Side-chain swaps in a minibinder against a bacterial azoreductase

The surface that this binder covers on its target, a bacterial FMN-dependent NADPH-azoreductase, is assembled from loops, a stretch of strand and parts of helices. It mixes aliphatic and aromatic side chains with polar groups that can form hydrogen bonds. The binder is a minibinder of 81 residues. All structures and binding outcomes described here are computed predictions, and none has been measured in the laboratory.

Target sequence: MAKLEIIIASTRPGRIGLAVGEWFETRAKEHAGFDDIELVDLAEVNLPFMNEPHHPRLGKYTHRHTRDWSAKVAEADAFVFVMPEYNFGYNAELKNAIDYLHREWQYKPVGLVSYGGVSAGTRAAQMIKQVVTTLKMTPVVESVSIPFVHQLLDEEDGLVANDIMIGSATGMLDELARVADALRPLRGAAAE

Starting binder sequence: QKESFFSEEEKEFYSAFFENLFGPKNLASLDEYGVDFLEASEEEIREVIEKFFKKLGYVKPDNLSDEEYEALIFFLRKRAQ

The two are predicted to dock like this:
């Protein structure tokens, strides 16, 4: 059983990320590469600014919210980050959520879904790659980059995906499933 | 027109991004509009962009910002060179 967690990184009122995340969740359920799909909304997780006294690599979490977050992330075999681009980078809430944990991220692939205007959030996507690779995550090359995203929003239908988006999501999910399966032995063989 | 939203380096980057994003099949459909992007006015090119976006499935193909039009016009003209 392979679990995919789709993390909606934006938390602000009026965020587009909820619509993008819900669309991707639908694609993931239809794709069938993962047996268990969960949408994880950071607005609902509601982590305070990082407040653990020990370095996360030690696994010595003191707060209930950290242990709950640790348990949630540990369940996943793969991730999708649905992220805005704020000031040429990804948002602070996603960085905070990543910084809370360490071992729970390791040897898991991540798919980067970014959106925006002309740039499609690609600068945010590029910036996060150095963060996730130092955690021994694998950002898959197959990405979903959504330019002109407000032209895809309908008042009644929400996000209306085009064939480019659908094709990109399929390619990402194919690779996420393959890499998650390939990396699984590394997580179980950590003592080896 | 005299003031650009983007540096020359940004325009080159976004043009490469659009070339890869749209892909050769979708981009080939641009020839069907019969527009010389080097000679055409911005108004004519905007009309082509709107038709192209409608074909691609955008719900509001005529609701692009001036910034978005600038990047796309630069791309289409560069591609025509």

In the starting model, the binder's first helix lays Tyr14 against target Val118 and Ser119, and Phe17 across target Ala120, Thr122, Ser145 and Pro147. A binder loop containing Tyr58, Val59 and Lys60 runs alongside target Gln151 and Leu152, while side chains from several parts of the binder gather around target Phe148. Each variant is made from the current lead and compared with it, beginning with this starting design. Swaps are always in the binder, and every residue numbered above 81 belongs to the target.

Tyr58→Thr is predicted to be very damaging. From its loop, the tyrosine rests against target Phe148, Gln151 and Leu152, whereas the threonine variant cannot be placed reliably on the target. A short, branched side chain probably cannot span the surface that the aromatic ring covers.

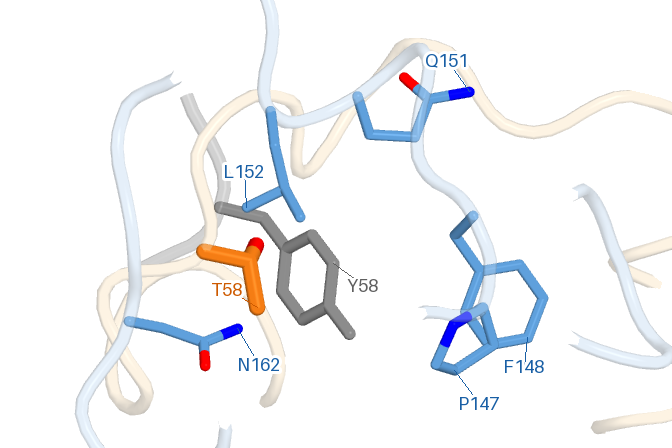
Tyr58→Thr is overlaid on the lead's pose near target Phe148, Gln151 and Leu152, with the old side chain gray, the new one orange and target residues blue. The close-ups each come from a single predicted structure, whose polar contacts are dashed; the text follows the consensus of the predictions, so the two can differ.

Phe13→Ala/Tyr58→Arg brings a large predicted loss. Phe13, in the first helix, only grazes target Thr122, so the removal of the more closely packed tyrosine is the likelier cause. No dependable bound arrangement emerges, and this pair alone cannot separate the two effects.

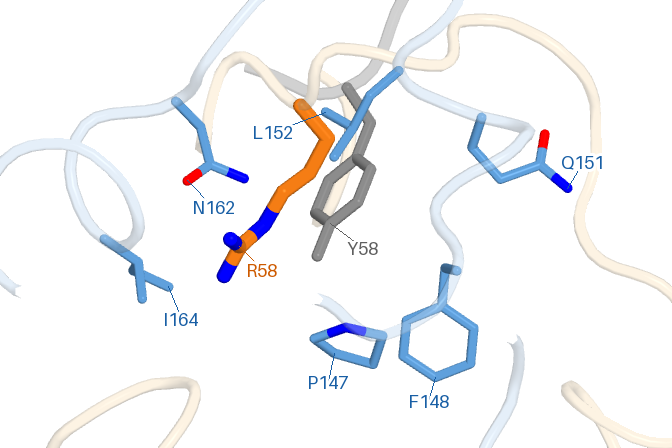
Tyr58→Arg is overlaid on the lead's pose beside target Phe148, Gln151 and Leu152.

With Tyr58→Arg alone, predicted affinity is again much lower and the binder's position is uncertain. This swap is therefore enough to do the harm without any change at position 13. Arginine has ample length, but its flexible, charged side chain is presumably a poor substitute for a ring beside target Phe148 and Leu152.

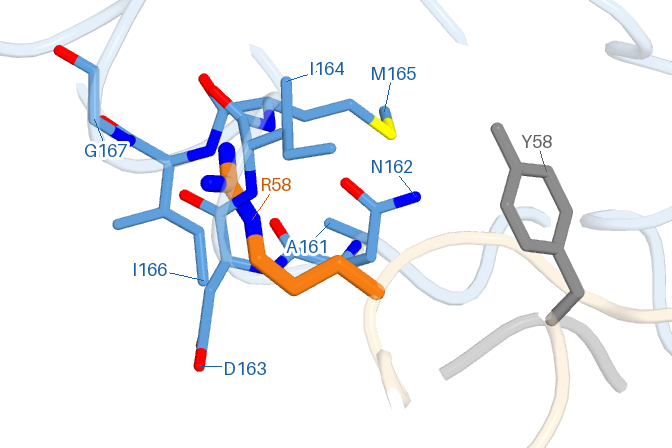
Tyr58→Arg is superimposed on the lead's pose, with target residues Ala161 through Gly167 drawn.

Tyr58→Asp/Glu68→Gln is expected to hurt severely. Glu68, in the fourth helix, lies against target Val118 and Phe148, and glutamine keeps its shape while removing its charge. Aspartate at 58 is the more drastic change, bringing a short, charged group to a largely nonpolar site. It is the stronger suspect, although the variant gives no trustworthy complex to inspect.

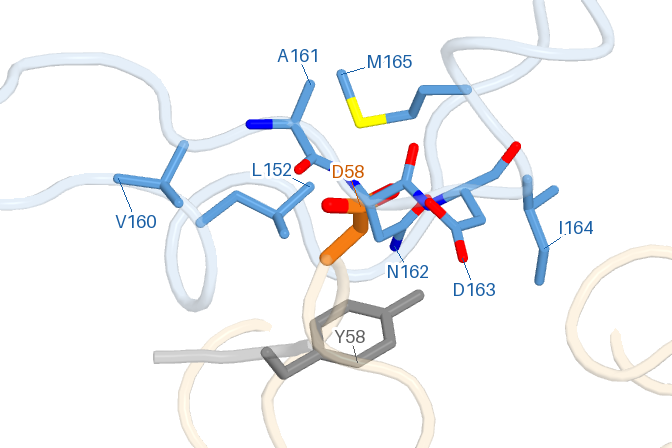
Tyr58→Asp is overlaid on the lead's pose, with target Leu152, Val160, Asn162 and Ile164 among the residues shown.

Gly57→Asn produces a steep drop in predicted affinity. This loop glycine merely brushes target Leu152 and Asn162, so its contacts do not explain why the variant has no settled placement. Glycine allows unusual backbone shapes and tight approaches, and it may help the loop to position the neighboring Tyr58.

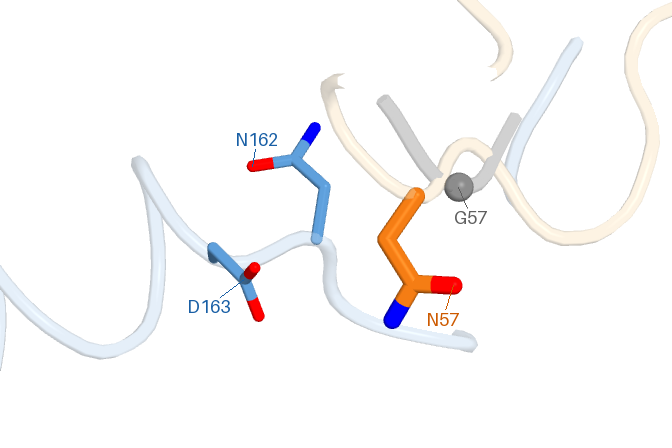
Gly57→Asn is shown with target Asn162 and Asp163.

Phe18→Val is predicted to be highly damaging. The phenylalanine extends from the first helix to target Phe148, and without it the modelled complex becomes unreliable. Valine may be too short to reach that ring, and its branching next to the backbone is also less suited to a helix.

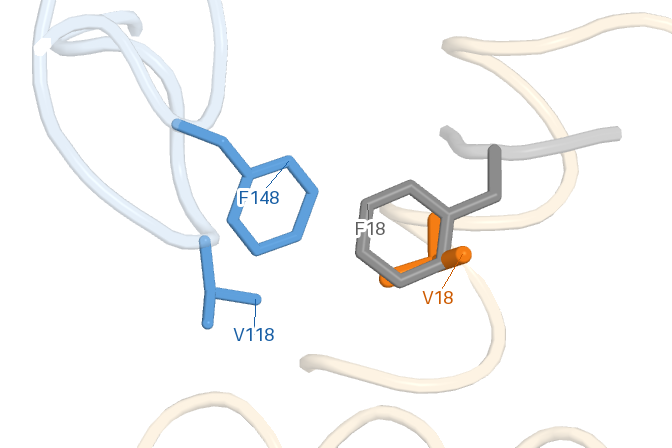
Phe18→Val is shown with target Val118 and Phe148.

For Glu10→Ser/Leu56→Gln/Val59→Ala/Ala71→Val, the predicted loss is large. In the lead, Glu10 skims target Phe88 and Arg123, Leu56 meets Ile164, and Ala71 sits against Val118. Val59 covers target Leu152 and Val160 while its backbone pairs with that of Gln151. The swaps could thin the nonpolar packing at 56 and 59 or crowd position 71, but with simultaneous changes and no clear binding mode, none can be singled out.

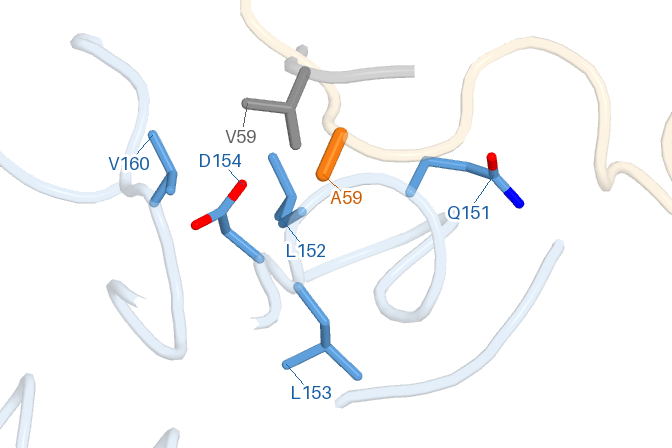
Val59→Ala is shown with target Gln151, Leu152 and Val160.

Leu56→Arg is expected to hurt greatly. The leucine, in the third helix, makes a hydrophobic contact with target Ile164, while the arginine variant finds no convincing position. A plausible reason is the cost of drawing a charged group out of water to lie against an aliphatic side chain.

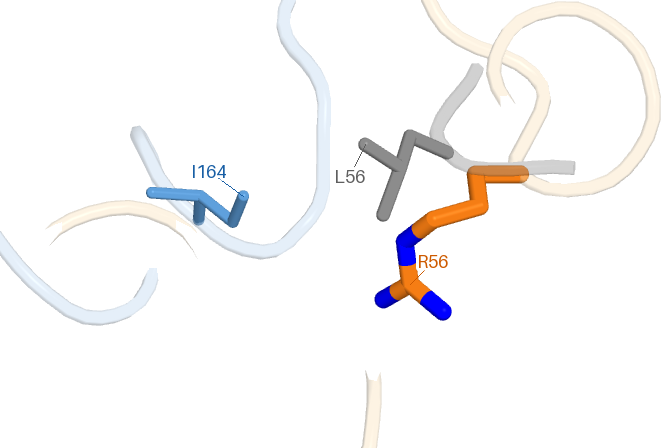
Leu56→Arg is overlaid on the lead's pose next to target Ile164.

Tyr14→Glu/Leu56→Ala/Tyr58→His/Asn63→Ser gives much lower predicted affinity. It replaces the tyrosine that hydrogen-bonds to target Arg123, shortens the leucine at Ile164, puts a smaller, more polar ring at 58, and alters a loop residue whose backbone bonds to Gln151. The resulting complex is too uncertain to apportion the blame. The starting design remains the current lead.

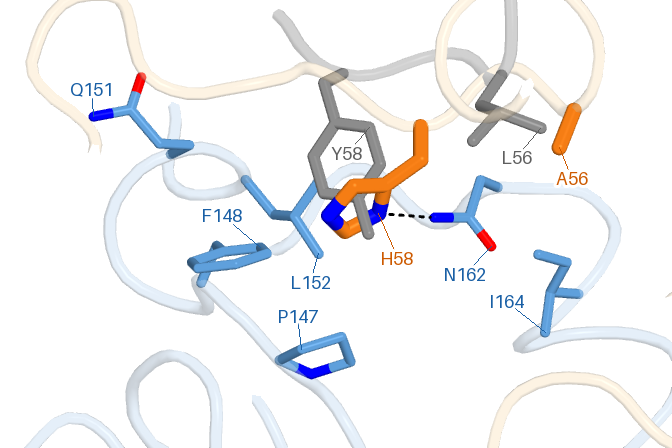
Tyr58→His and Leu56→Ala are shown with target Phe148, Gln151, Leu152 and Ile164.

Phe13→Tyr/Leu21→Tyr brings a large predicted gain. Where Phe13 hardly reached target Thr122, Tyr13 hydrogen-bonds to it and leans on Arg123. Farther along the first helix, Tyr21 keeps the leucine's contacts with target Pro147 and Ile164 but offers a broader face. Tyrosine seems to suit these mixed surfaces because it combines a ring with a hydroxyl group, although the share due to each swap is unknown. Both are carried forward in the new lead.

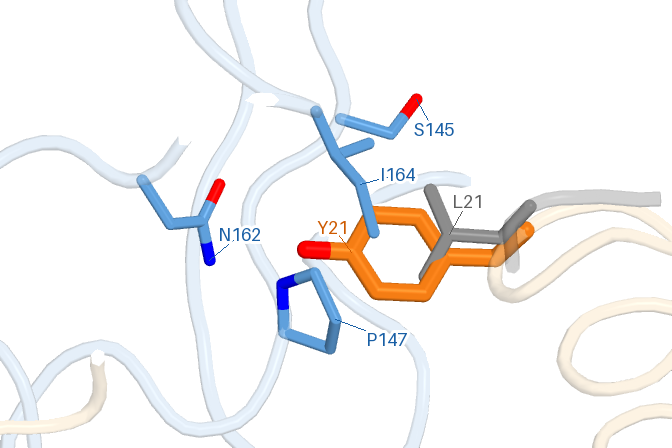
Leu21→Tyr is shown with target Ser145, Pro147, Asn162 and Ile164.

Ser15→Ala is predicted to be advantageous. Neither residue makes a lasting contact with the target, and binder Phe6 actually loses its contact with target Val118, so the interface offers no explanation. Alanine favors helices more than serine does and may steady the first helix. This variant becomes the current lead.

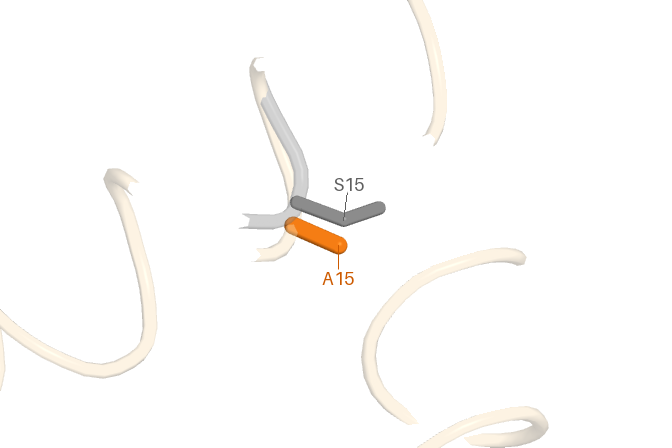
Ser15→Ala is shown with no target residue near enough to draw.

With Tyr14→Asn/Asn20→Lys/Phe53→Leu/Glu68→Asp, predicted affinity is higher. Asn14 retains target Val118 but gives up the tyrosine's contacts with Ser119 and Arg123, including the hydrogen bond. Leu53, in the third helix, no longer reaches target Phe148, and Asp68 keeps Phe148 while releasing Val118. Position 20 has no consistent partner before or after.

Elsewhere, binder Phe6 returns to target Val118, and Tyr13 and Phe17 both pick up Ser119. A smaller residue at 14 may let the nearby rings settle against that target loop, but no single swap can be credited. All four pass into the current lead.

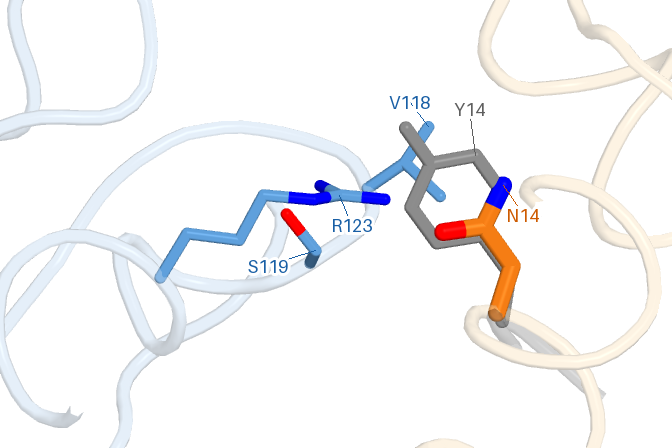
Tyr14→Asn is shown with target Val118, Ser119 and Arg123.

Phe22→Leu/Lys60→Leu is predicted to be very damaging. Position 22, in the first helix, makes only glancing contact with target Ile164 in either form. Leu60 preserves the backbone pairing and packing with target Gln151, but its hydrocarbon side chain cannot replace the lysine's hydrogen bond to the backbone of Leu153. Binder Asn63 also loses its backbone bond to Gln151. These losses may outweigh the new packing of Tyr58 on target Pro147 and Pro61 on Gln151, though an effect of Leu22 cannot be excluded. Neither swap is kept.

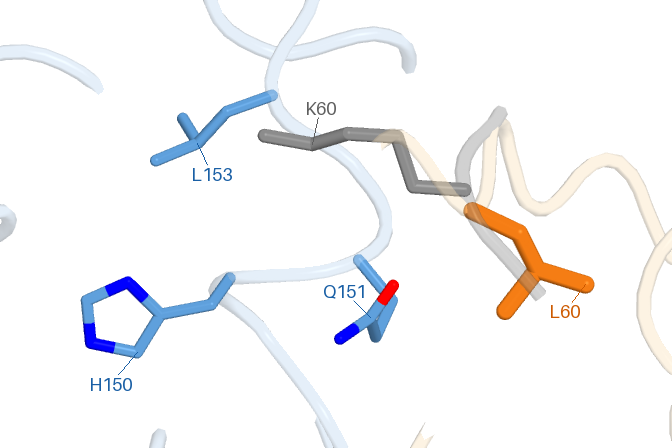
Lys60→Leu is shown with target His150, Gln151 and Leu153.

Val59→Met/Ala71→Asn leads to a large predicted loss. Methionine keeps the valine's contacts and reaches target Asp154 as well, and Asn71 still meets Val118. However, binder Lys60 loses its backbone pairing with target Gln151, Phe6 leaves Val118, and Tyr13 leaves Ser119. The bulkier side chains may nudge the binder out of place, and a polar amide is probably an awkward neighbor for Val118. The lead is unchanged.

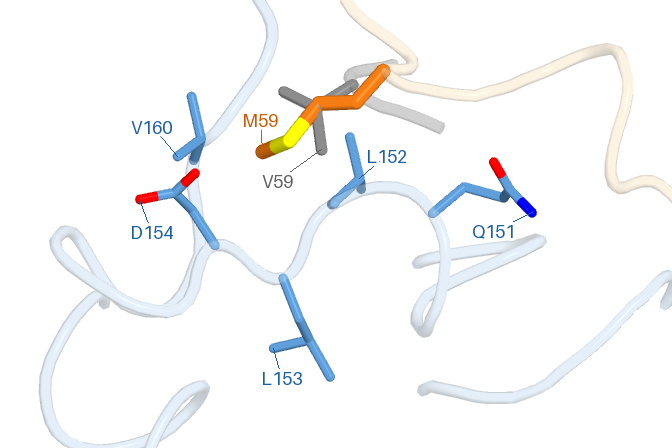
Val59→Met is shown with target Gln151, Leu152, Asp154 and Val160.

Phe17→Leu/Gly57→Ala is expected to hurt badly. In the lead, Phe17 spans target Ser119, Ala120, Thr122, Ser145 and Pro147, a patch of small side chains that leucine may cover poorly. Gly57 scarcely meets the target, but its earlier replacement also brought a large predicted loss. Either swap could account for the lack of a well-defined complex, and both are discarded.

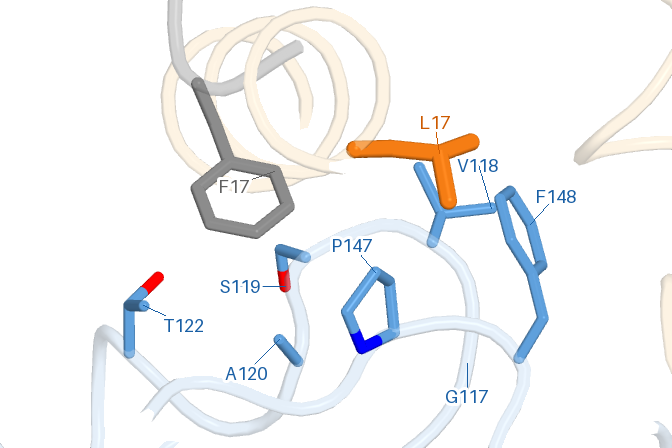
Phe17→Leu is overlaid on the lead's pose near target Ser119, Ala120, Thr122 and Pro147.

Phe18→Leu is predicted to be tolerated, with essentially no change. Leucine touches target Val118 and Phe148 just as the phenylalanine does, and binder Phe17 gains a contact with Val118. Set beside the valine result, this suggests that position 18 needs nonpolar reach more than aromaticity, although the two swaps were made in different leads. The current lead keeps its phenylalanine.

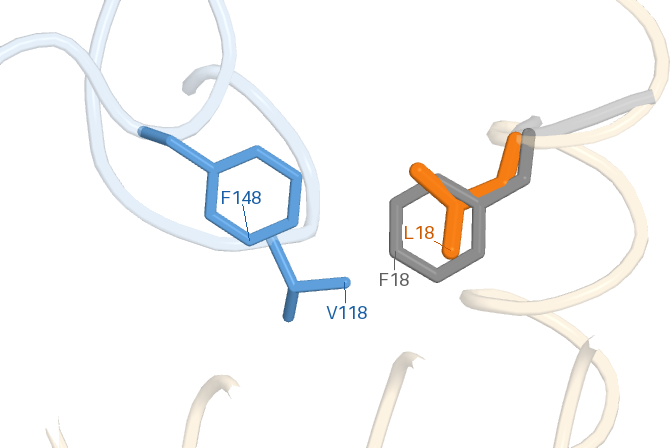
Phe18→Leu is shown with target Val118 and Phe148.

The best design overall carries Phe13→Tyr/Tyr14→Asn/Ser15→Ala/Asn20→Lys/Leu21→Tyr/Phe53→Leu/Glu68→Asp. Its predicted affinity is much higher than that of the starting design, and its interface is modelled with confidence. In that model, Tyr21 also hydrogen-bonds to target Asn162, and Tyr58 to the backbone of Pro147.

Final binder sequence: QKESFFSEEEKEYNAAFFEKYFGPKNLASLDEYGVDFLEASEEEIREVIEKFLKKLGYVKPDNLSDEDYEALIFFLRKRAQ

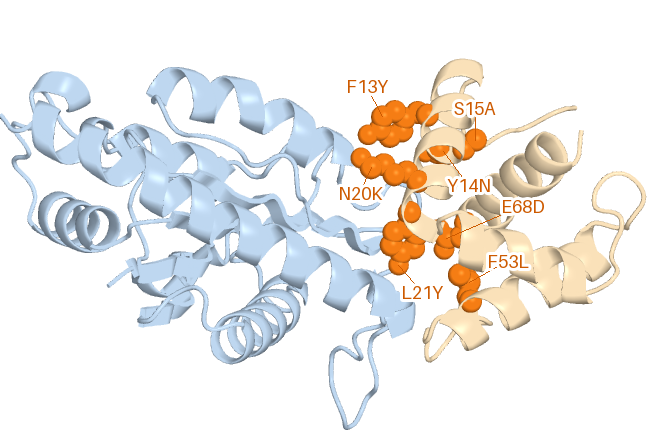
The whole final complex is shown with the target pale blue, the binder pale orange and the side chains that differ from the start as orange spheres.

Against this target, the predictions favor a helix with a largely aromatic face, working together with a closely fitted loop. On the helix, they favor Phe17 over the small residues around target Ala120, flanked by tyrosines at 13 and 21 that both pack and hydrogen-bond. Position 18 suits a nonpolar side chain long enough to reach target Phe148, either phenylalanine or leucine. Alanine is preferred to serine at 15, and smaller residues at 14, 53 and 68 are acceptable in the combination tried.

In the loop, the predictions favor glycine at 57, tyrosine at 58 against target Phe148, Gln151 and Leu152, and Val59 and Lys60 paired with the backbone of Gln151, with the lysine also bonding to Leu153. They argue against short or charged replacements for Tyr58, valine at 18, arginine at 56 and asparagine at 57. They also disfavor combinations that add packing contacts while breaking the loop's hydrogen bonds to the target.